# Mutating a nanobody against a LysR family transcriptional regulator

The target is a bacterial LysR family transcriptional regulator.

Target sequence: MELRHLKYFVTVAEELSFSRAAVRLDISQPTLSRQIKNLEDELNVVLFLRQSDGLILTEGGKFFLEQSKRYFTSQSCRRANPQGSLH

Starting nanobody, numbered sequentially along the chain: QVQLVESGGGSVQAGGSLRLSCAASGQTSNVFRMGWFRQAPGKEREGVAALFTILGTPYYADSVKGRFTVSLDNAKNTVYLQMNSLKPEDTALYYCAAKGWVPTPDGDYTPEYYWGQGTQVTVSA

Predicted structure:
């Protein structure tokens, strides 16, 4: 599992949208979706469920989000990147 | 459940500064976004500034870039909005807002929004 996949996962969870996350990450949405699917397959866990009115974080997704939070906050490195969403 | 309490609003002359605070309490560990919205009379509520709490990225409306700064004190679960070079068009009711993942009965998590009561900012010419 590469560090890039952690960032992709967290960005989707923060944006609540694959399309908005893809814009923030400067990659195509199909690429982002495939990378998240690859991550889920590697972990043998479903992280997100898509519903008609929004994105759901699974129990496994919440657990993985908490592990990802520990990694990023322990780096003491926060980028000031103004490309995200105000939604 | 997360509660948000704003403070720091008031009246100021154009060119002045104010600092808004928003203290979060409750299940704040599930919050992944905090920020500020505002609503002027006769206008729709608009986003002003936000901070994603995991990656730490700030976002600003174009109208406030370079003048406003959002920041977070994780130890106090408090988000701040430093407003400099205030203009009369910044006059509005300013709301703190947060998004968090909340559990569902099925063990999954869905996003939920939390809102403060708002604090008035008035900028006179």

All structures and binding effects described here are computed predictions, and none should be taken as an experimental measurement.

Round 1. With S29D+F52W, predicted affinity is far lower than for the parent sequence, the best design so far, which here is the starting nanobody. In the parent, Ser29 of CDR1 makes a backbone hydrogen bond to target Lys69, and Phe52 of CDR2 rests against target Glu14, Glu15 and Arg24. The variant has no reliable pose, so the effects of added charge and a larger ring cannot be separated. Both mutations are discarded.

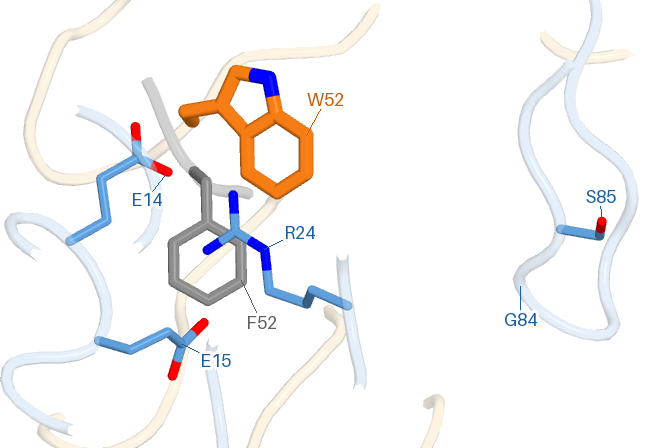
F52W near target Glu14, Glu15 and Arg24, with the old side chain in gray, the new one in orange and target residues in blue. These views use one predicted model apiece and draw its polar contacts as dashes; the discussion ignores those that don't recur across predictions.

Round 2. F52K is predicted to be severely damaging and is rejected. Lysine might seem a natural partner for target Glu14 and Glu15, but the model cannot place the variant with confidence. A flexible, charged chain probably cannot replace the flat packing surface of Phe52, and it would also lie near the positive target Arg24.

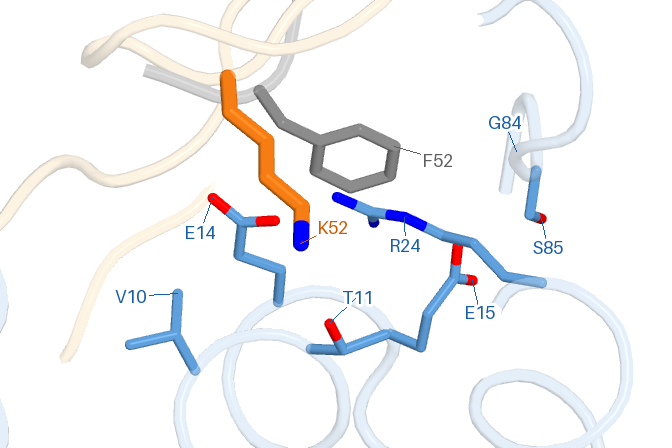
F52K overlaid on the parent pose, near target Glu14, Glu15 and Arg24.

Round 3. Y109W raises predicted affinity and enters the parent sequence. This CDR3 residue keeps its backbone-to-backbone hydrogen bond with target Leu57, a strand residue. Tyrosine lies against target Leu57, Glu59 and Lys62, whereas tryptophan packs only on Lys62. The broad indole may cover the lysine's hydrocarbon stem better, although the contacts alone do not explain the gain.

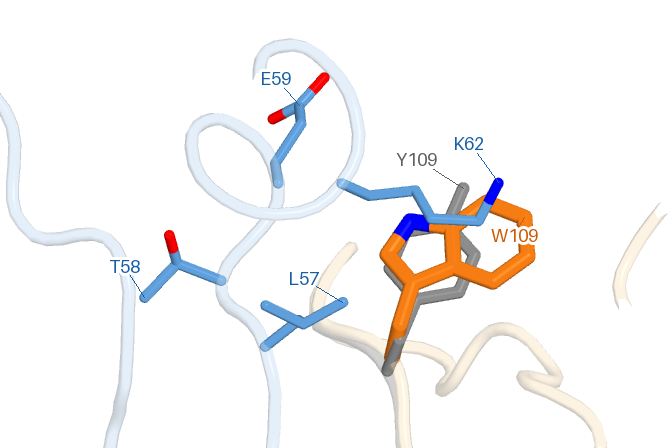
Y109W beside target Leu57, Thr58, Glu59 and Lys62.

Round 4. F52Y is predicted to be tolerated, with little change either way. Tyrosine preserves the ring's packing on target Glu14, Glu15 and Arg24 and adds a hydrogen bond to Glu15, while binder Ile54 stops packing on Glu14. An exposed hydrogen bond often gains little because it replaces bonds to water. The parent keeps Phe52.

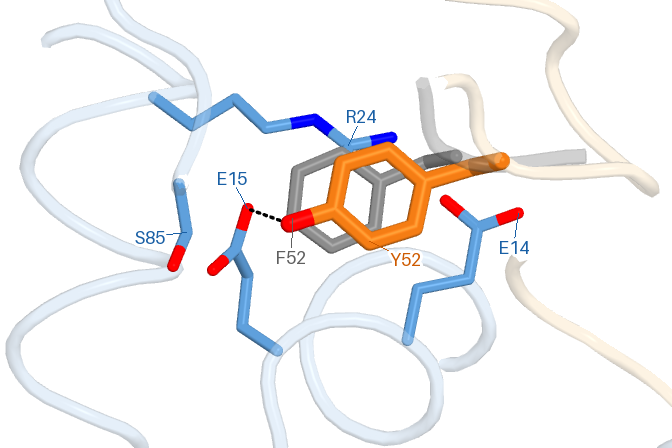
F52Y with target Glu14, Glu15 and Arg24.

Round 5. N30D is computed to be favorable and is carried forward. In CDR1, the hydrogen bond from Asn30 to target Lys62 becomes a salt bridge, with almost no change in side-chain size. The new carboxylate also lies close to target Glu66, but attraction to the lysine apparently outweighs that repulsion.

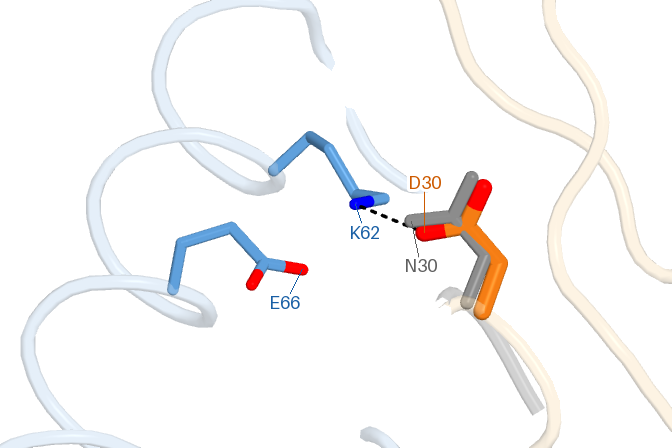
N30D near target Lys62 and Glu66.

Round 6. F52Y, now made in the parent carrying Asp30, again leaves predicted affinity about the same. The ring still contacts target Glu14, Glu15 and Arg24, and the hydrogen bond to Glu15 reappears. No contact is lost elsewhere this time, which suggests that the extra bond is worth little by itself. The mutation is set aside.

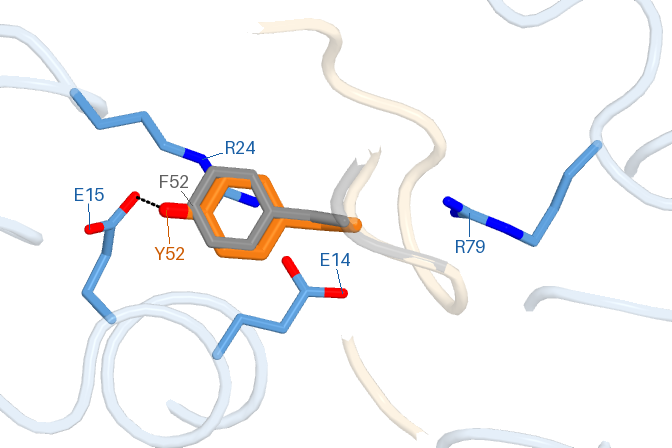
F52Y among target Glu14, Glu15, Arg24 and Arg79.

Round 7. G56H is computed to be neutral and is not adopted. Neither glycine nor histidine at this CDR2 position makes a lasting contact with the target. There seems to be room for a side chain, but no partner to reward it.

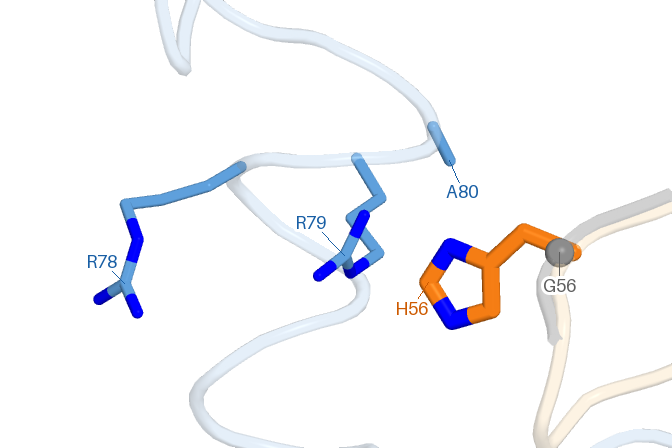
G56H with target Arg78, Arg79 and Ala80.

Round 8. For T57P+T110L, predicted affinity falls sharply, and the parent stands. Thr57 of CDR2 had leaned on target Arg24, while Thr110 of CDR3 only grazed target Ile56. No dependable complex emerges for the variant. Proline restricts the backbone and could distort CDR2, but the bulkier leucine in CDR3 may be equally responsible.

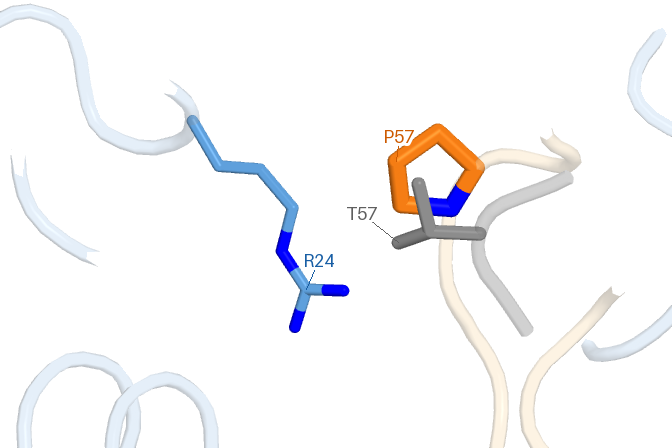
T57P overlaid on the parent pose, beside target Arg24.

Round 9. F52N+Y113F is computed to be strongly unfavorable and is dropped. The variant's pose is too uncertain to interpret. Tyr113 of CDR3 has no persistent target contact in the parent, whereas Phe52 packs on target Glu14, Glu15 and Arg24. Loss of that ring is the likelier cause, in keeping with F52K, though this pair does not isolate it.

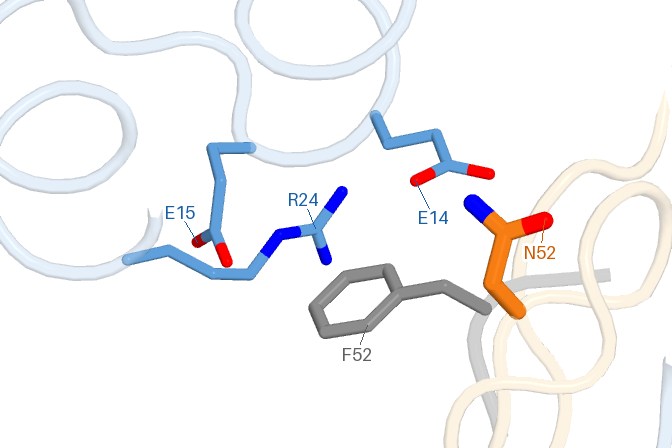
F52N overlaid on the parent pose, with target Glu14, Glu15 and Arg24.

Round 10. D30H+I54L gives a much lower predicted affinity, so neither mutation is kept. His30 packs on and hydrogen bonds to target Lys62, but the salt bridge is gone. In CDR2, Ile54 had contacted target Val10, Glu14, Leu65 and Lys69, with a backbone hydrogen bond to Glu14. Leu54 retains Val10 and Lys69 and reaches Phe72, but loses Leu65 and both Glu14 interactions. The binder shifts, bringing its Trp101 onto target Leu65. The lost charge, the altered branching or both could account for the decline.

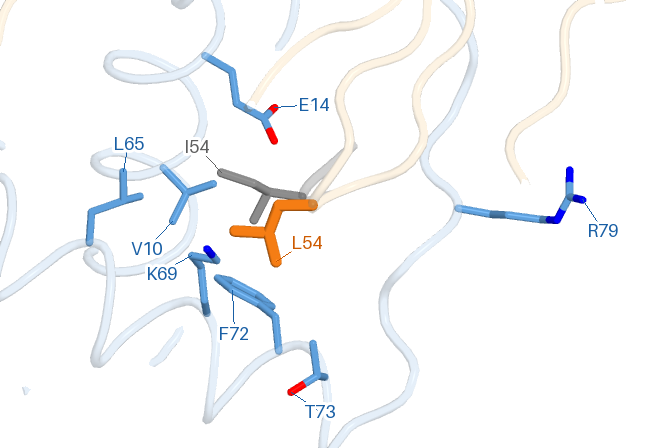
I54L among target Val10, Glu14, Leu65, Lys69 and Phe72.

Round 11. D30E+W101L is predicted to be highly damaging and is also discarded. In the parent, Trp101 of CDR3 spans target Ala13, Leu16, Ile56, Leu57 and Lys62, a largely nonpolar patch that leucine is probably too small to cover. Glutamate keeps the charge of Asp30, but its extra length could upset the salt bridge to Lys62. Without a trustworthy pose, neither explanation can be singled out.

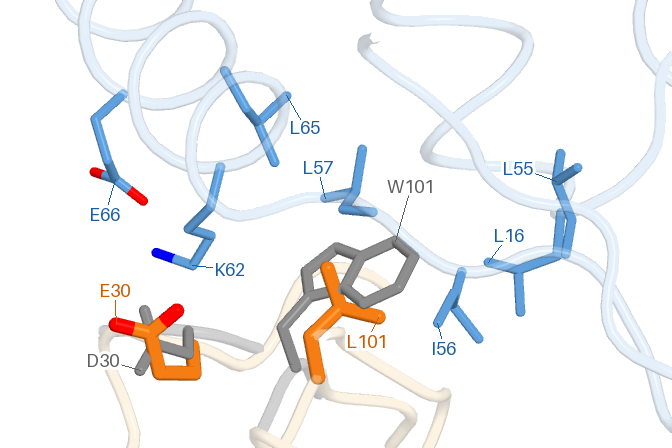
W101L and D30E overlaid on the parent pose, near target Leu16, Ile56, Leu57, Lys62 and Glu66.

Round 12. Predicted affinity rises with F52Y+Y113D, and both mutations join the parent sequence. Tyr52 again keeps the ring contacts and hydrogen bonds to target Glu15, while binder Thr57 leaves target Arg24. Like the tyrosine it replaces, Asp113 has no stable contact with the target. F52Y alone was neutral in this same parent, so the gain appears to need Y113D, either independently or in combination. The contacts do not show why.

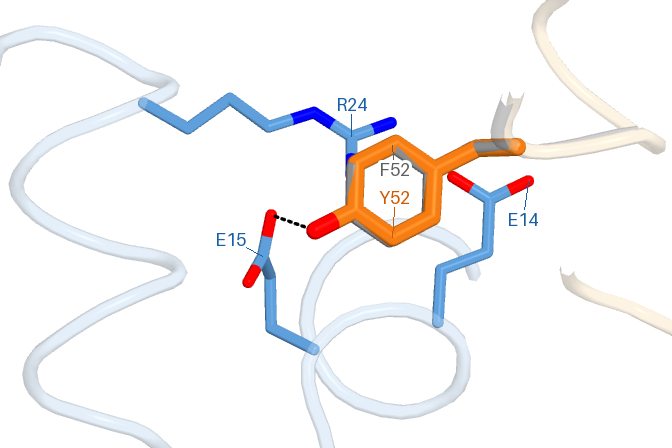
F52Y beside target Glu14, Glu15 and Arg24.

Round 13. T53I+P111I is predicted to be advantageous and becomes the new parent. In CDR2, Thr53 had just brushed target Glu14, and Ile53 makes no regular contact. In CDR3, Ile111 packs on target Leu16 as proline did. The larger change is a shift in pose: binder Ile54 gains target Phe72, and Trp101 gains packing on Glu14 and a hydrogen bond to the Ala13 backbone. Meanwhile, binder Phe32 leaves Leu16, Arg33 loses its hydrogen bond to the Glu14 backbone, and Tyr52 stops packing on Glu15. The benefit may come from this reseating, but cannot be assigned to either mutation.

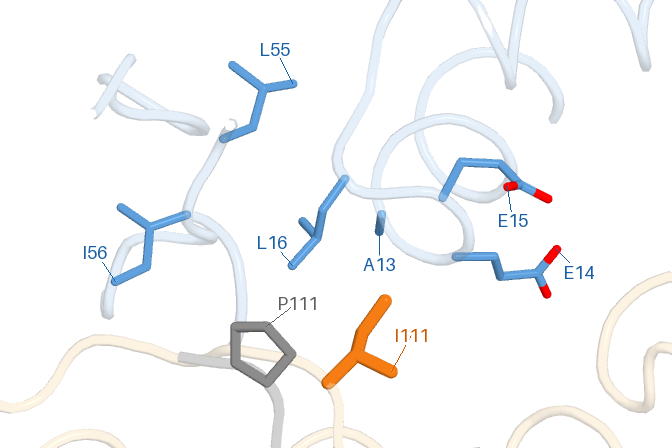
P111I near target Ala13, Glu14, Glu15 and Leu16.

Round 14. With L55H+T110V, predicted affinity is much lower, and the parent is retained. Binder Leu55, in CDR2, normally sits against target Val10 and Phe72, while Thr110 now lightly touches target Leu16. The variant has no well-defined binding mode. A polar histidine on the hydrophobic patch is a plausible cause, though the valine may also contribute.

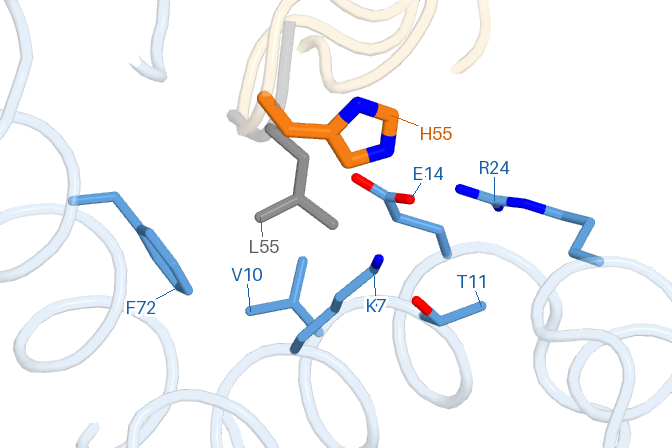
L55H overlaid on the parent pose, near target Val10, Glu14 and Phe72.

Round 15. T110S is predicted to be tolerated but offers no gain, so Thr110 stays. Serine makes the same glancing contact with target Leu16 as threonine. The missing methyl group evidently matters little at this edge of the interface.

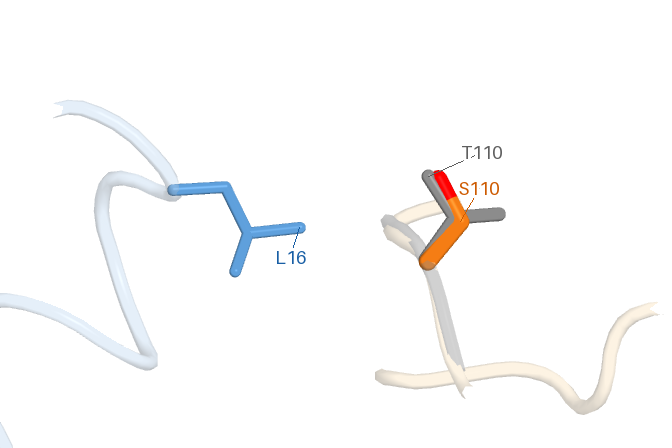
T110S next to target Leu16.

Round 16. L55Q causes a steep fall in predicted affinity and is rejected. Leucine's packing on target Val10 and Phe72 gives way to a complex that cannot be modelled reliably. This time the mutation stands alone, so the loss belongs to binder position 55. Glutamine is close to leucine in size, suggesting that the patch needs a nonpolar partner, as the earlier histidine variant also hinted.

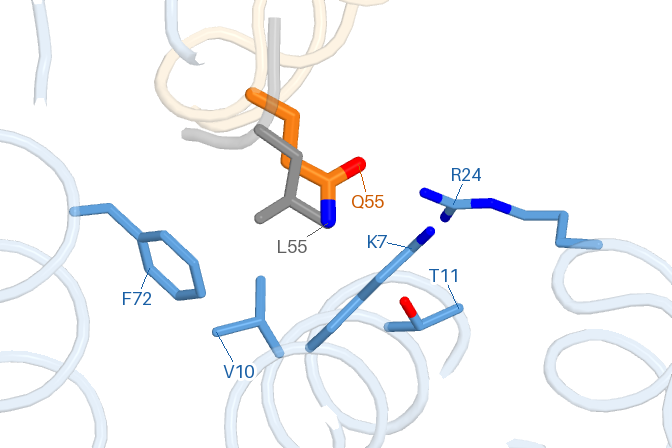
L55Q overlaid on the parent pose, near target Lys7, Val10 and Phe72.

Round 17. D108G leaves predicted affinity essentially unchanged and is not carried forward. Asp108 of CDR3 packs on target Ile56 and Thr58 and hydrogen bonds to the Glu59 backbone. Glycine only skims Ile56 and Leu57, and binder Thr104 also loses Ile56. These contacts appear dispensable, perhaps because they barely repay the cost of stripping water from a carboxylate.

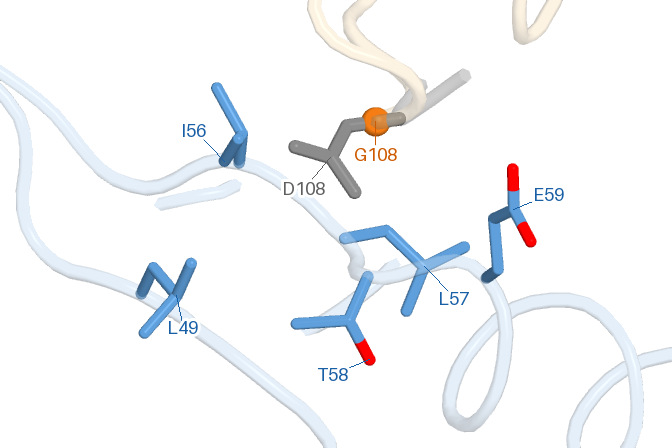
D108G with target Ile56, Leu57, Thr58 and Glu59.

Round 18. F32L is computed to be very unfavorable, and the parent keeps Phe32. Leucine at this CDR1 position still contacts target Glu14, but the pose moves. Binder Trp101 loses its Ala13 hydrogen bond and Glu14 packing, settling on target Leu16 and Leu57 instead. Binder Thr104 leaves target Ile56, and Tyr52 regains packing on Glu15. The phenyl ring may therefore matter chiefly for holding the neighboring loops in place.

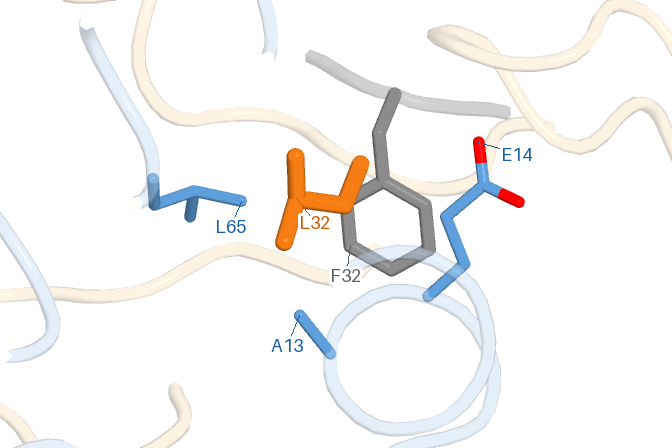
F32L near target Ala13, Glu14 and Leu65.

Round 19. Predicted affinity is lower for D108R+I111L, which is not adopted. Arg108 keeps target Ile56 but loses Thr58 and the hydrogen bond to Glu59, and binder Thr104 again leaves Ile56. Leu111 still packs on target Leu16. Similar losses were tolerated with D108G, so the cost more likely reflects arginine's bulk or charge, or leucine's different shape. The pair does not distinguish these possibilities.

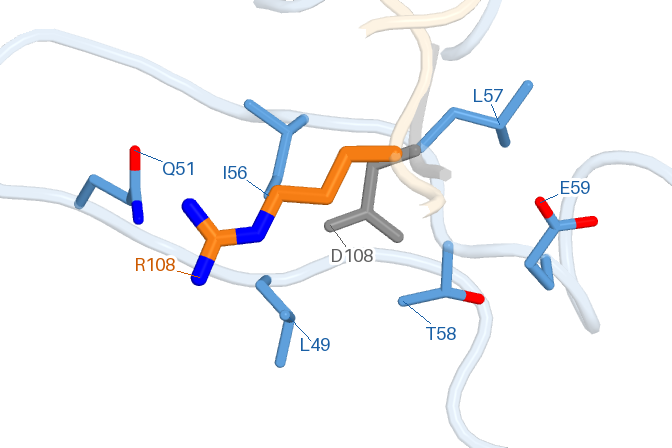
D108R beside target Ile56, Leu57, Thr58 and Glu59.

The best design overall is the parent sequence established in round 13, carrying N30D+F52Y+T53I+Y109W+P111I+Y113D. Its predicted affinity is far higher than that of the starting nanobody, and its interface is modelled with confidence.

Final nanobody: QVQLVESGGGSVQAGGSLRLSCAASGQTSDVFRMGWFRQAPGKEREGVAALYIILGTPYYADSVKGRFTVSLDNAKNTVYLQMNSLKPEDTALYYCAAKGWVPTPDGDWTIEDYWGQGTQVTVSA

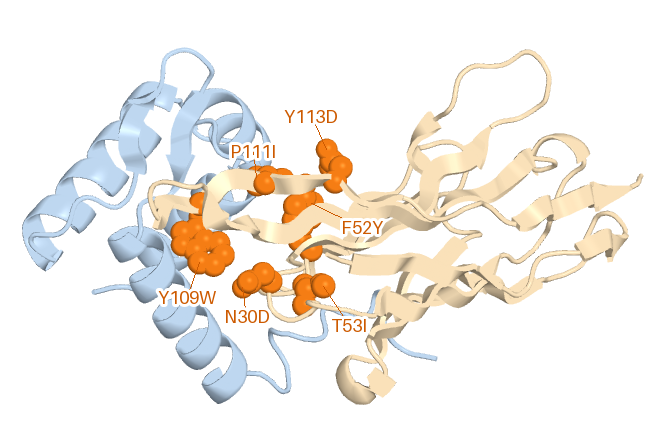
The final complex, with the target in pale blue, the binder in pale orange and side chains that differ from the start as orange spheres.

Against this target, the predictions favor aromatic and hydrophobic packing supported by a well-placed charge. In CDR1, they favor Asp30 opposite target Lys62 and Phe32 against target Glu14. In CDR2, position 52 suits phenylalanine or tyrosine over target Glu14 and Arg24, while nonpolar Ile54 and Leu55 cover target Val10 and Phe72. In CDR3, Trp101 lies across target Ala13, Glu14 and Leu65, and Trp109 packs on target Leu57 and Lys62 while pairing its backbone with Leu57. Ile111 supplies a nonpolar contact to target Leu16, although its benefit, like those of Ile53 and Asp113, is seen only in a paired change.

The predictions argue against lysine at binder position 52, a polar side chain at 55 and replacing the ring at 32 with leucine. Shrinking Trp101, swapping Ile54 for leucine and placing proline at 57 or arginine at 108 are also suspect, though each is tested only alongside another mutation. Positions 56, 108 and 110 accept histidine, glycine and serine, respectively, without a predicted gain, so the priority is to preserve the aromatic side chains, the hydrophobic pair in CDR2 and the salt bridge to target Lys62.